# Shaping a helical binder for the copper chaperone PCu(A)C

The target is PCu(A)C, a copper chaperone from Roseivivax marinus. The site is a patch of beta strands and their neighbouring loops, and the binder is a helical miniprotein of 67 residues.

Target sequence: MFRPFTVALALLATPLAAQDEHAGHVAEAHGLHLLHPWTRATSGDTALVFVEIANEGRAAVTLTGASSPAAADGMLAGFRLGEGEGSYEAVGTVPLRPGASLELAPEQLVIRLDGLTQPLQKGGHLDVVLDTSAGPVAFEASIEAATARHHSHAGHAH

Starting binder: SEEEEDALFQIFMLMQRYINDLLREGKDEEAREALELMKEMAERASGDYKKFFESFIKMYEKELASR

Every structure and every effect on binding described here comes from computation, not experiment. Each design is made from, and compared with, the best so far, called the reference. Substitutions are always in the binder, and residues numbered 78 or higher belong to the target.

## 1. Gln10, Arg24 and Lys62

Q: What do asparagine in place of Gln10, serine in place of Arg24 and arginine in place of Lys62 do to the interaction?

A: They are predicted to loosen it, so the starting binder remains the reference. In helix 1, the shorter Asn10 loses a hydrogen bond to the target's Ser101 backbone, and Ser24 gives up a salt bridge with Glu107. In helix 3, Arg62 pairs with Glu89 but sits near the positive Arg80. The lost bonds may outweigh that gain.

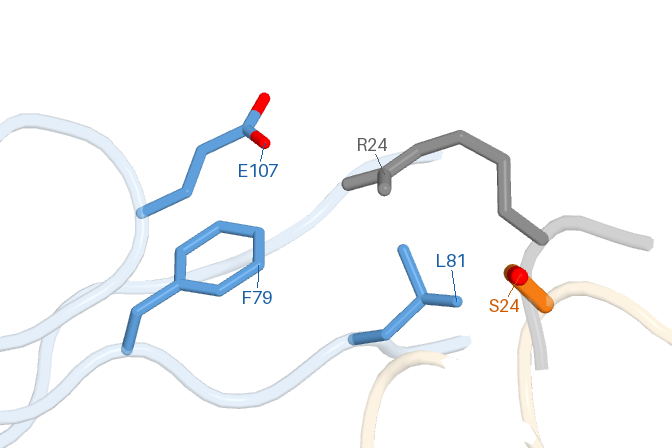
Serine (orange) in place of Arg24 (gray), with target Phe79, Leu81 and Glu107 (blue). These views use one predicted model apiece and draw its polar contacts as dashes; the discussion ignores those that don't recur across predictions.

## 2. Gln16 and Tyr49

Q: Do leucine in place of Gln16 and tryptophan in place of Tyr49 raise binding?

A: No, predicted binding falls sharply. In the reference, Gln16 hydrogen-bonds to the target's Glu107 backbone and Tyr49 rests on Pro95. The variant cannot be placed reliably, so its contacts are unknown.

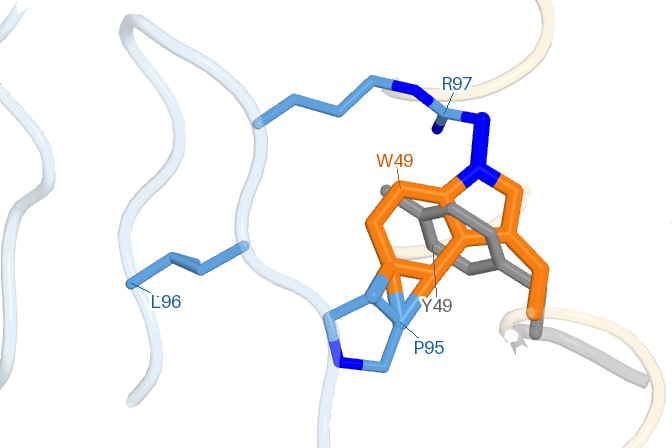
Tryptophan in place of Tyr49, with target Pro95, Leu96 and Arg97.

## 3. Glu2 and Glu63

Q: How do tryptophan in place of Glu2 and methionine in place of Glu63 affect recognition of the target?

A: Predicted recognition suffers badly, and no dependable complex emerges. Glu2 only grazes the target, but Glu63 forms a salt bridge with Arg80, which neutral methionine cannot replace.

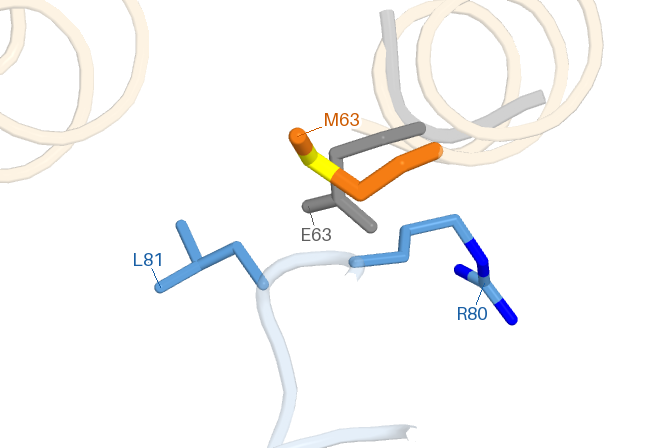
Methionine in place of Glu63, overlaid on the reference pose, with target Arg80 and Leu81.

## 4. Leu23 and Met59

Q: With serine in place of Leu23 and glutamine in place of Met59, would the binder lose grip?

A: Yes, its grip is expected to loosen, and its position becomes uncertain. Leu23 skims the target's Leu81, while Met59 lies against Gly78, Arg80 and Glu89. Both replacements are polar, perhaps at a cost to packing.

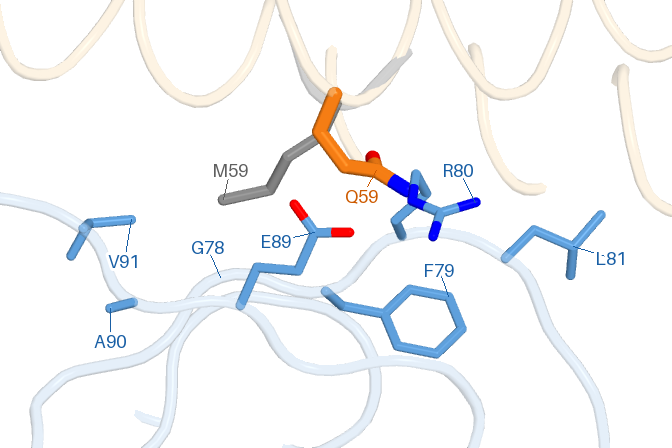
Glutamine in place of Met59, overlaid on the reference pose, with target Gly78, Arg80 and Glu89.

## 5. Arg24, Met59 and Arg67

Q: What happens to the interaction with glutamate in place of both Arg24 and Met59, and proline in place of Arg67?

A: The modelled interaction loosens greatly, leaving no trustworthy arrangement. Repulsion is a plausible reason, since the reference puts position 24 beside the target's Glu107 and position 59 beside Glu89.

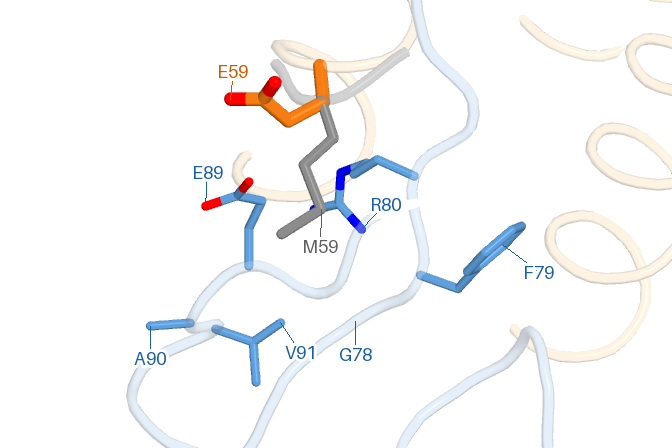
Glutamate in place of Met59, with target Gly78, Arg80 and Glu89.

## 6. Asp6 and Phe56

Q: Do asparagine in place of Asp6 and isoleucine in place of Phe56 raise binding?

A: They do, by a large predicted margin, and this becomes the reference. Position 6 trades a salt bridge with the target's Arg97 for packing on Ala100 and a hydrogen bond to the Pro98 backbone. Unlike charged aspartate, asparagine can donate such a bond. The binder's Glu5 now pairs with Arg97, and Phe9 shifts from Val94 to Leu96. The smaller Ile56 largely surrenders the ring's contacts with Gly78 and Val91. This design alone cannot apportion the credit.

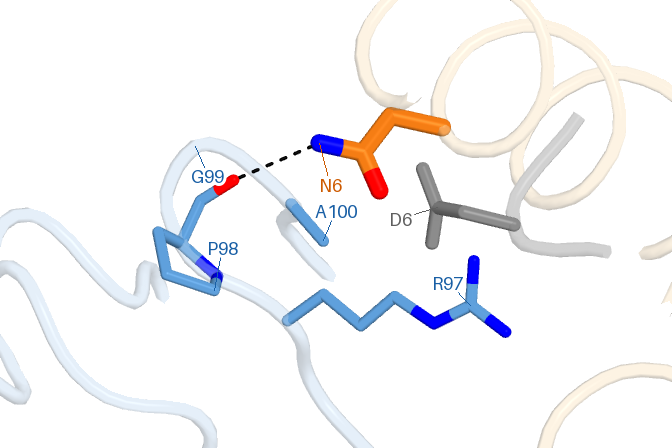
Asparagine in place of Asp6, with target Arg97, Pro98 and Ala100.

## 7. Phe9, Asp48 and Tyr49

Q: How does recognition respond to tryptophan in place of Phe9, methionine in place of Asp48 and glycine in place of Tyr49?

A: It is predicted to suffer severely, with no clear docking position. In the reference, Phe9 meets the target's Leu96 and Leu102, while Asp48 and Tyr49 hold Pro95 and Arg97. A bulkier ring, a lost charge or a missing side chain could each be responsible.

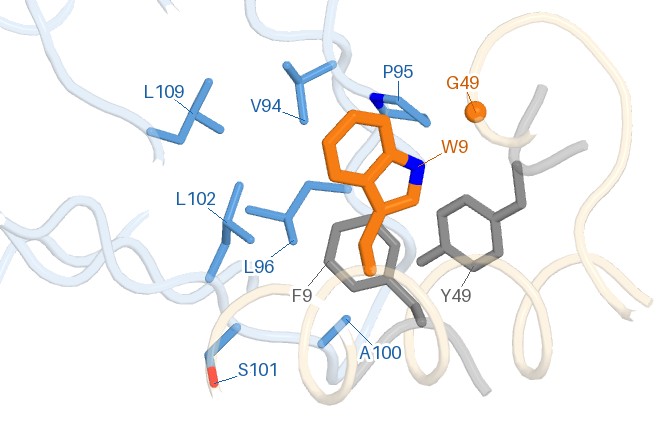
Tryptophan in place of Phe9 and glycine in place of Tyr49, with target Pro95, Leu96 and Leu102.

## 8. Glu2

Q: Would aspartate in place of Glu2 cost the binder grip?

A: No, its computed grip stays about the same, and the reference is kept. Glu2 brushes the target's Arg97 and Pro98, whereas Asp2 forms a salt bridge with Arg97. That arginine already has acidic partners, so another may add little.

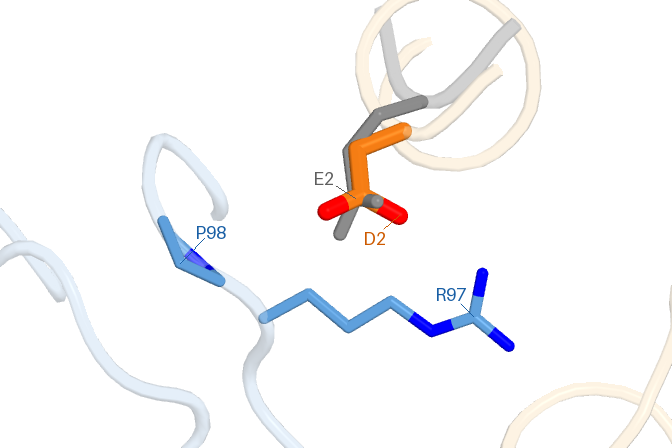
Aspartate in place of Glu2, with target Arg97 and Pro98.

## 9. Tyr49 and Glu63

Q: What do threonine in place of Tyr49 and tryptophan in place of Glu63 do to the interaction?

A: They loosen it greatly in the prediction. Thr49 hardly reaches the target's Pro95 and Arg97, losing tyrosine's packing and its hydrogen bond to the Arg97 backbone. Trp63 lies against Leu81 and Gly82 but forfeits the Arg80 salt bridge and a hydrogen bond to Gly82. Helix 3 thus seems to lose an anchor at each end.

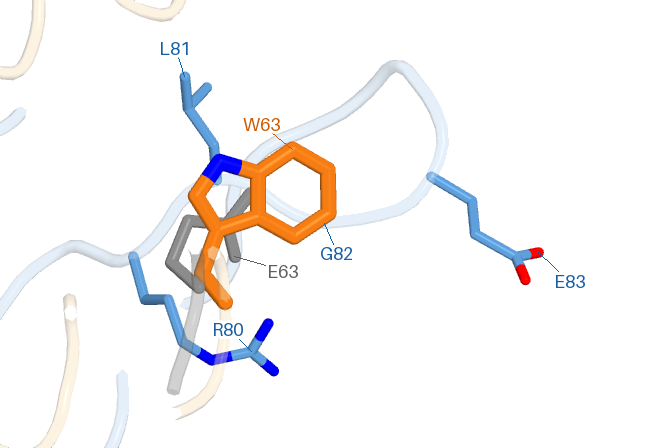
Tryptophan in place of Glu63, with target Arg80, Leu81 and Gly82.

## 10. Glu2, Phe9 and Leu23

Q: Does binding rise with methionine in place of Glu2, lysine in place of Phe9 and tyrosine in place of Leu23?

A: No, computed binding drops steeply, and the binder's placement is unresolved. Glu2 and Leu23 are peripheral in the reference. A charged lysine would probably sit poorly against the target's Leu96 and Leu102, though its effect is not isolated.

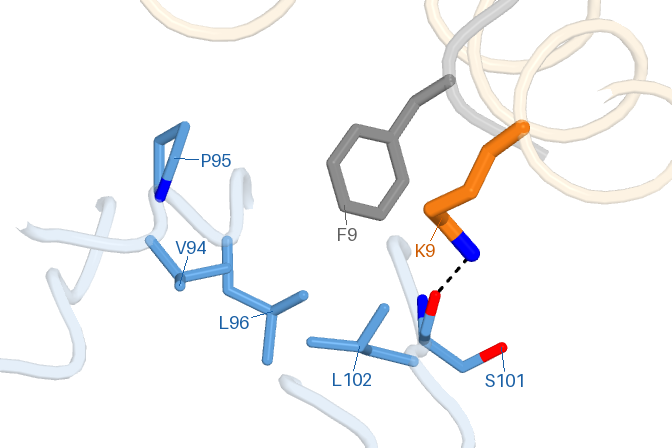
Lysine in place of Phe9, with target Val94, Leu96 and Leu102.

## 11. Ile19

Q: How does phenylalanine in place of Ile19 affect recognition?

A: Predicted recognition improves, giving a new reference. Neither side chain steadily touches the target, so direct contacts do not explain it. The ring may adjust how the helices sit: the binder's Asn20 and Tyr60 gain contacts with Phe79, and Met59 with Arg80, although Asn20 loses a hydrogen bond to Glu107.

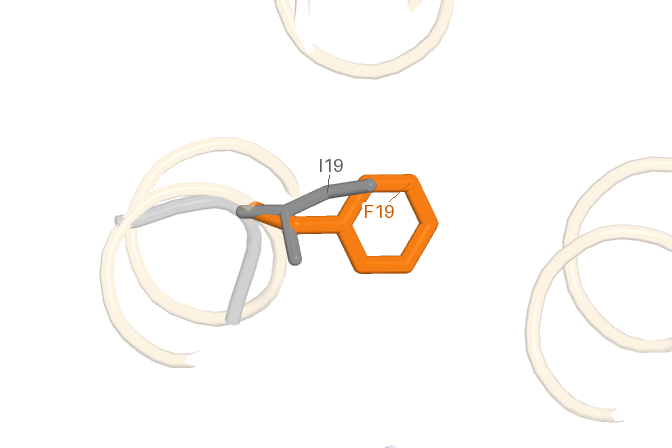
Phenylalanine in place of Ile19, with no target residue near enough to draw.

## 12. Phe9 and Phe52

Q: With leucine in place of Phe9 and asparagine in place of Phe52, would the binder lose grip?

A: Yes, its modelled grip weakens drastically, and no convincing complex forms. Phe52 covers the target's Val94, Pro95 and Leu109, a nonpolar patch unlikely to suit asparagine. Shrinking Phe9 may also contribute.

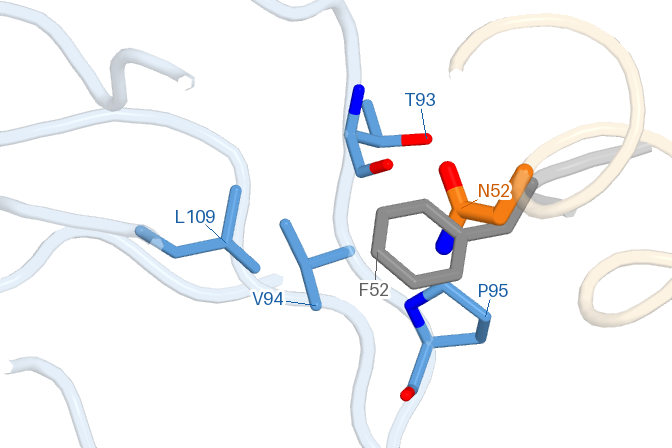
Asparagine in place of Phe52, overlaid on the reference pose, with target Val94, Pro95 and Leu109.

## 13. Phe52

Q: What does isoleucine in place of Phe52 do to the interaction?

A: It is predicted to loosen it. Ile52 keeps the target's Val94 and gains Val91, but lets go of Pro95 and Leu109. Hydrophobicity alone appears insufficient, and a side chain branching next to the backbone may fit this patch less well.

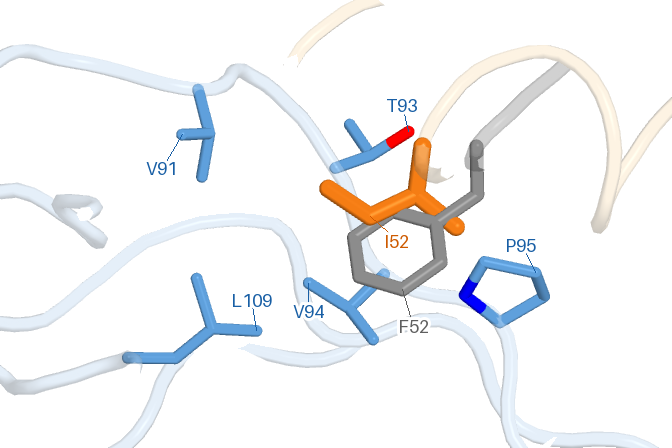
Isoleucine in place of Phe52, with target Val91, Val94, Pro95 and Leu109.

## 14. Glu2, Gln16 and Phe52

Q: Do aspartate in place of Glu2, methionine in place of Gln16 and leucine in place of Phe52 raise binding?

A: They do in the prediction, and all three enter the reference. Leu52 reaches the target's Val91 and Val94 and, unlike isoleucine, keeps Pro95. Where Gln16 makes only glancing contact, Met16 covers Leu109, which position 52 vacates. Asp2 pairs with Arg97 but changes little alone in design 8, so the hydrophobic pair is the likelier explanation.

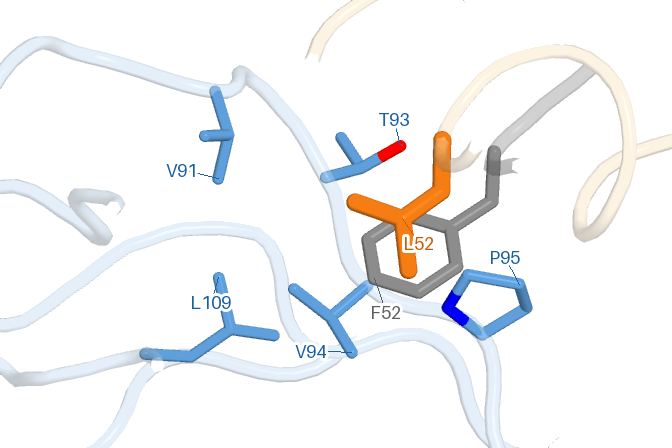
Leucine in place of Phe52, with target Val91, Val94, Pro95 and Leu109.

## 15. Asn6

Q: How does aspartate in place of Asn6 affect recognition?

A: Modelled recognition suffers heavily. The hydrogen bond to the target's Pro98 backbone disappears, and along helix 1, Phe9, Met16 and Arg17 lose packing on Leu96, Leu109 and Gln108, respectively. This reversal isolates position 6 and suggests that its amide helps seat the whole helix.

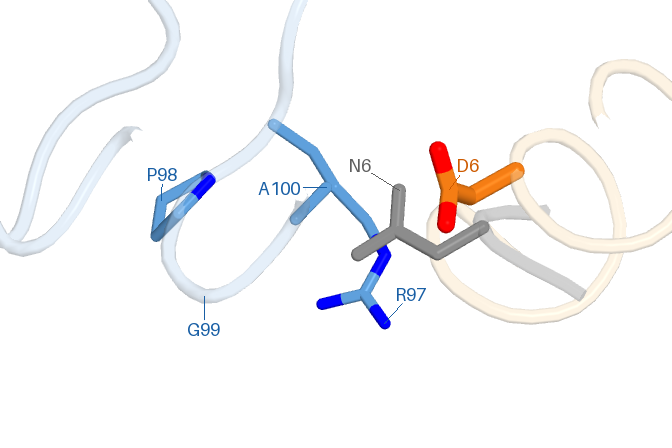
Aspartate in place of Asn6, with target Arg97, Pro98 and Ala100.

## 16. Met59

Q: Would asparagine in place of Met59 cost the binder grip?

A: Yes, a looser grip is predicted. Methionine stretches across the target's Gly78, Phe79, Arg80 and Glu89, while asparagine offers just a hydrogen bond to Glu89. A long nonpolar chain seems preferable, consistent with the earlier designs carrying glutamine or glutamate here.

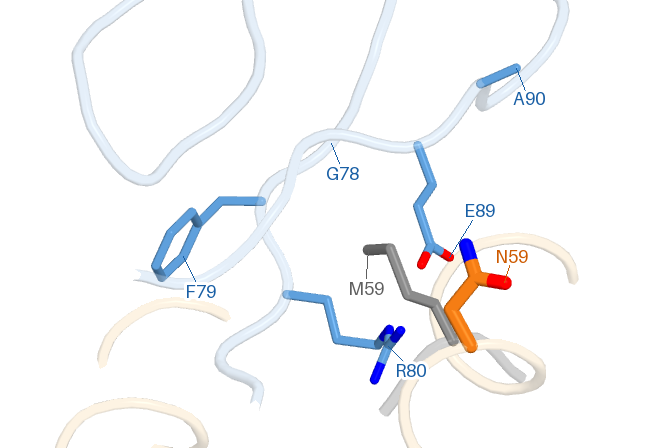
Asparagine in place of Met59, with target Gly78, Phe79, Arg80 and Glu89.

## 17. Leu52, Ser55 and Arg67

Q: What do phenylalanine in place of Leu52, glycine in place of Ser55 and glutamine in place of Arg67 do to the interaction?

A: The computed interaction loosens. Phe52 misses the target's Val91, Gly55 loses serine's light touch there, and Gln67 drops a hydrogen bond to the Gly82 backbone. Glycine may also destabilise helix 3.

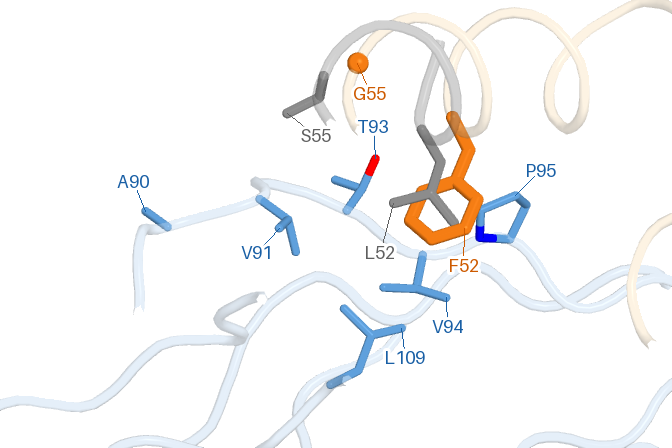
Phenylalanine in place of Leu52 and glycine in place of Ser55, with target Val91, Val94 and Pro95.

## 18. Ser55, Tyr60 and Lys62

Q: Does binding rise with valine in place of Ser55, phenylalanine in place of Tyr60 and arginine in place of Lys62?

A: It is predicted to, and all three are kept. Val55 brings a nonpolar surface against the target's Val91, while Phe60, like tyrosine, only skims Phe79. Arg62 retains the Glu89 salt bridge, and its backbone hydrogen-bonds to Arg80 despite their like charges. The substitutions' separate contributions are unknown.

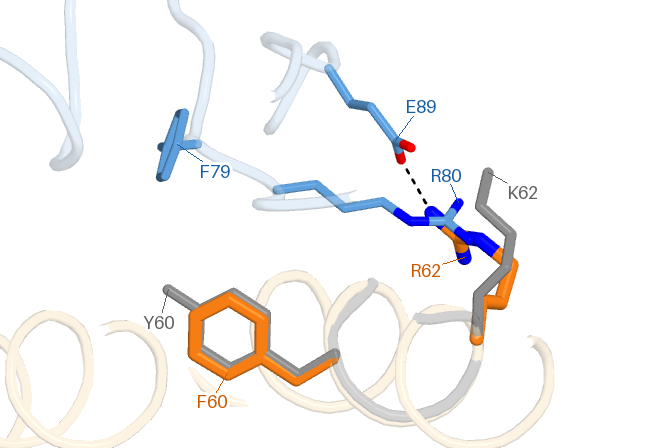
Arginine in place of Lys62 and phenylalanine in place of Tyr60, with target Phe79, Arg80 and Glu89.

## What this target wants

Design 18 is the best overall, predicted to bind far better than the start. It carries the new residues Asp2, Asn6, Met16, Phe19, Leu52, Val55, Ile56, Phe60 and Arg62.

Final binder: SDEEENALFQIFMLMMRYFNDLLREGKDEEAREALELMKEMAERASGDYKKLFEVIIKMFERELASR

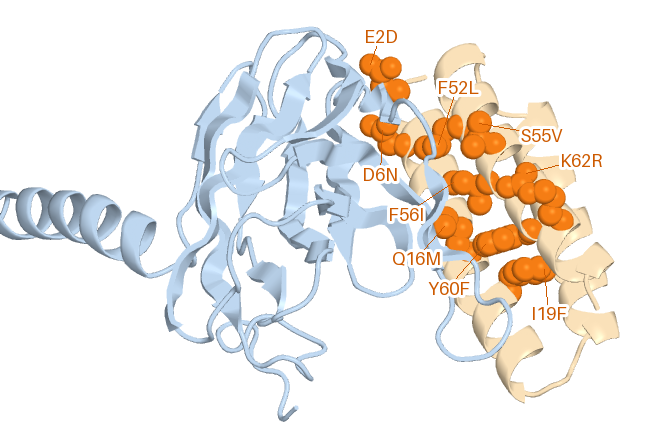
The final complex, with the target pale blue, the binder pale orange and the changed side chains as orange spheres.

On helix 1, the predictions favor asparagine at position 6, donating a hydrogen bond to the target's Pro98 backbone, and phenylalanine at 19, probably acting indirectly. Across the middle of the site they favor well-fitted nonpolar side chains: Phe9 on Leu96 and Leu102, Met16 on Leu109, Leu52 and Val55 around Val91, and Met59 along Gly78 to Arg80. They also favor keeping Tyr49 against Pro95 and Arg97, and the salt bridges from Arg24 to Glu107 and Glu63 to Arg80. The evidence is most direct at positions 6, 19, 52 and 59, as the others change only in combination.

The predictions argue against aspartate at 6, isoleucine at 52 and polar residues at 59. Less certainly, they discourage a charge at 9, a small side chain at 49 and acids facing the target's glutamates.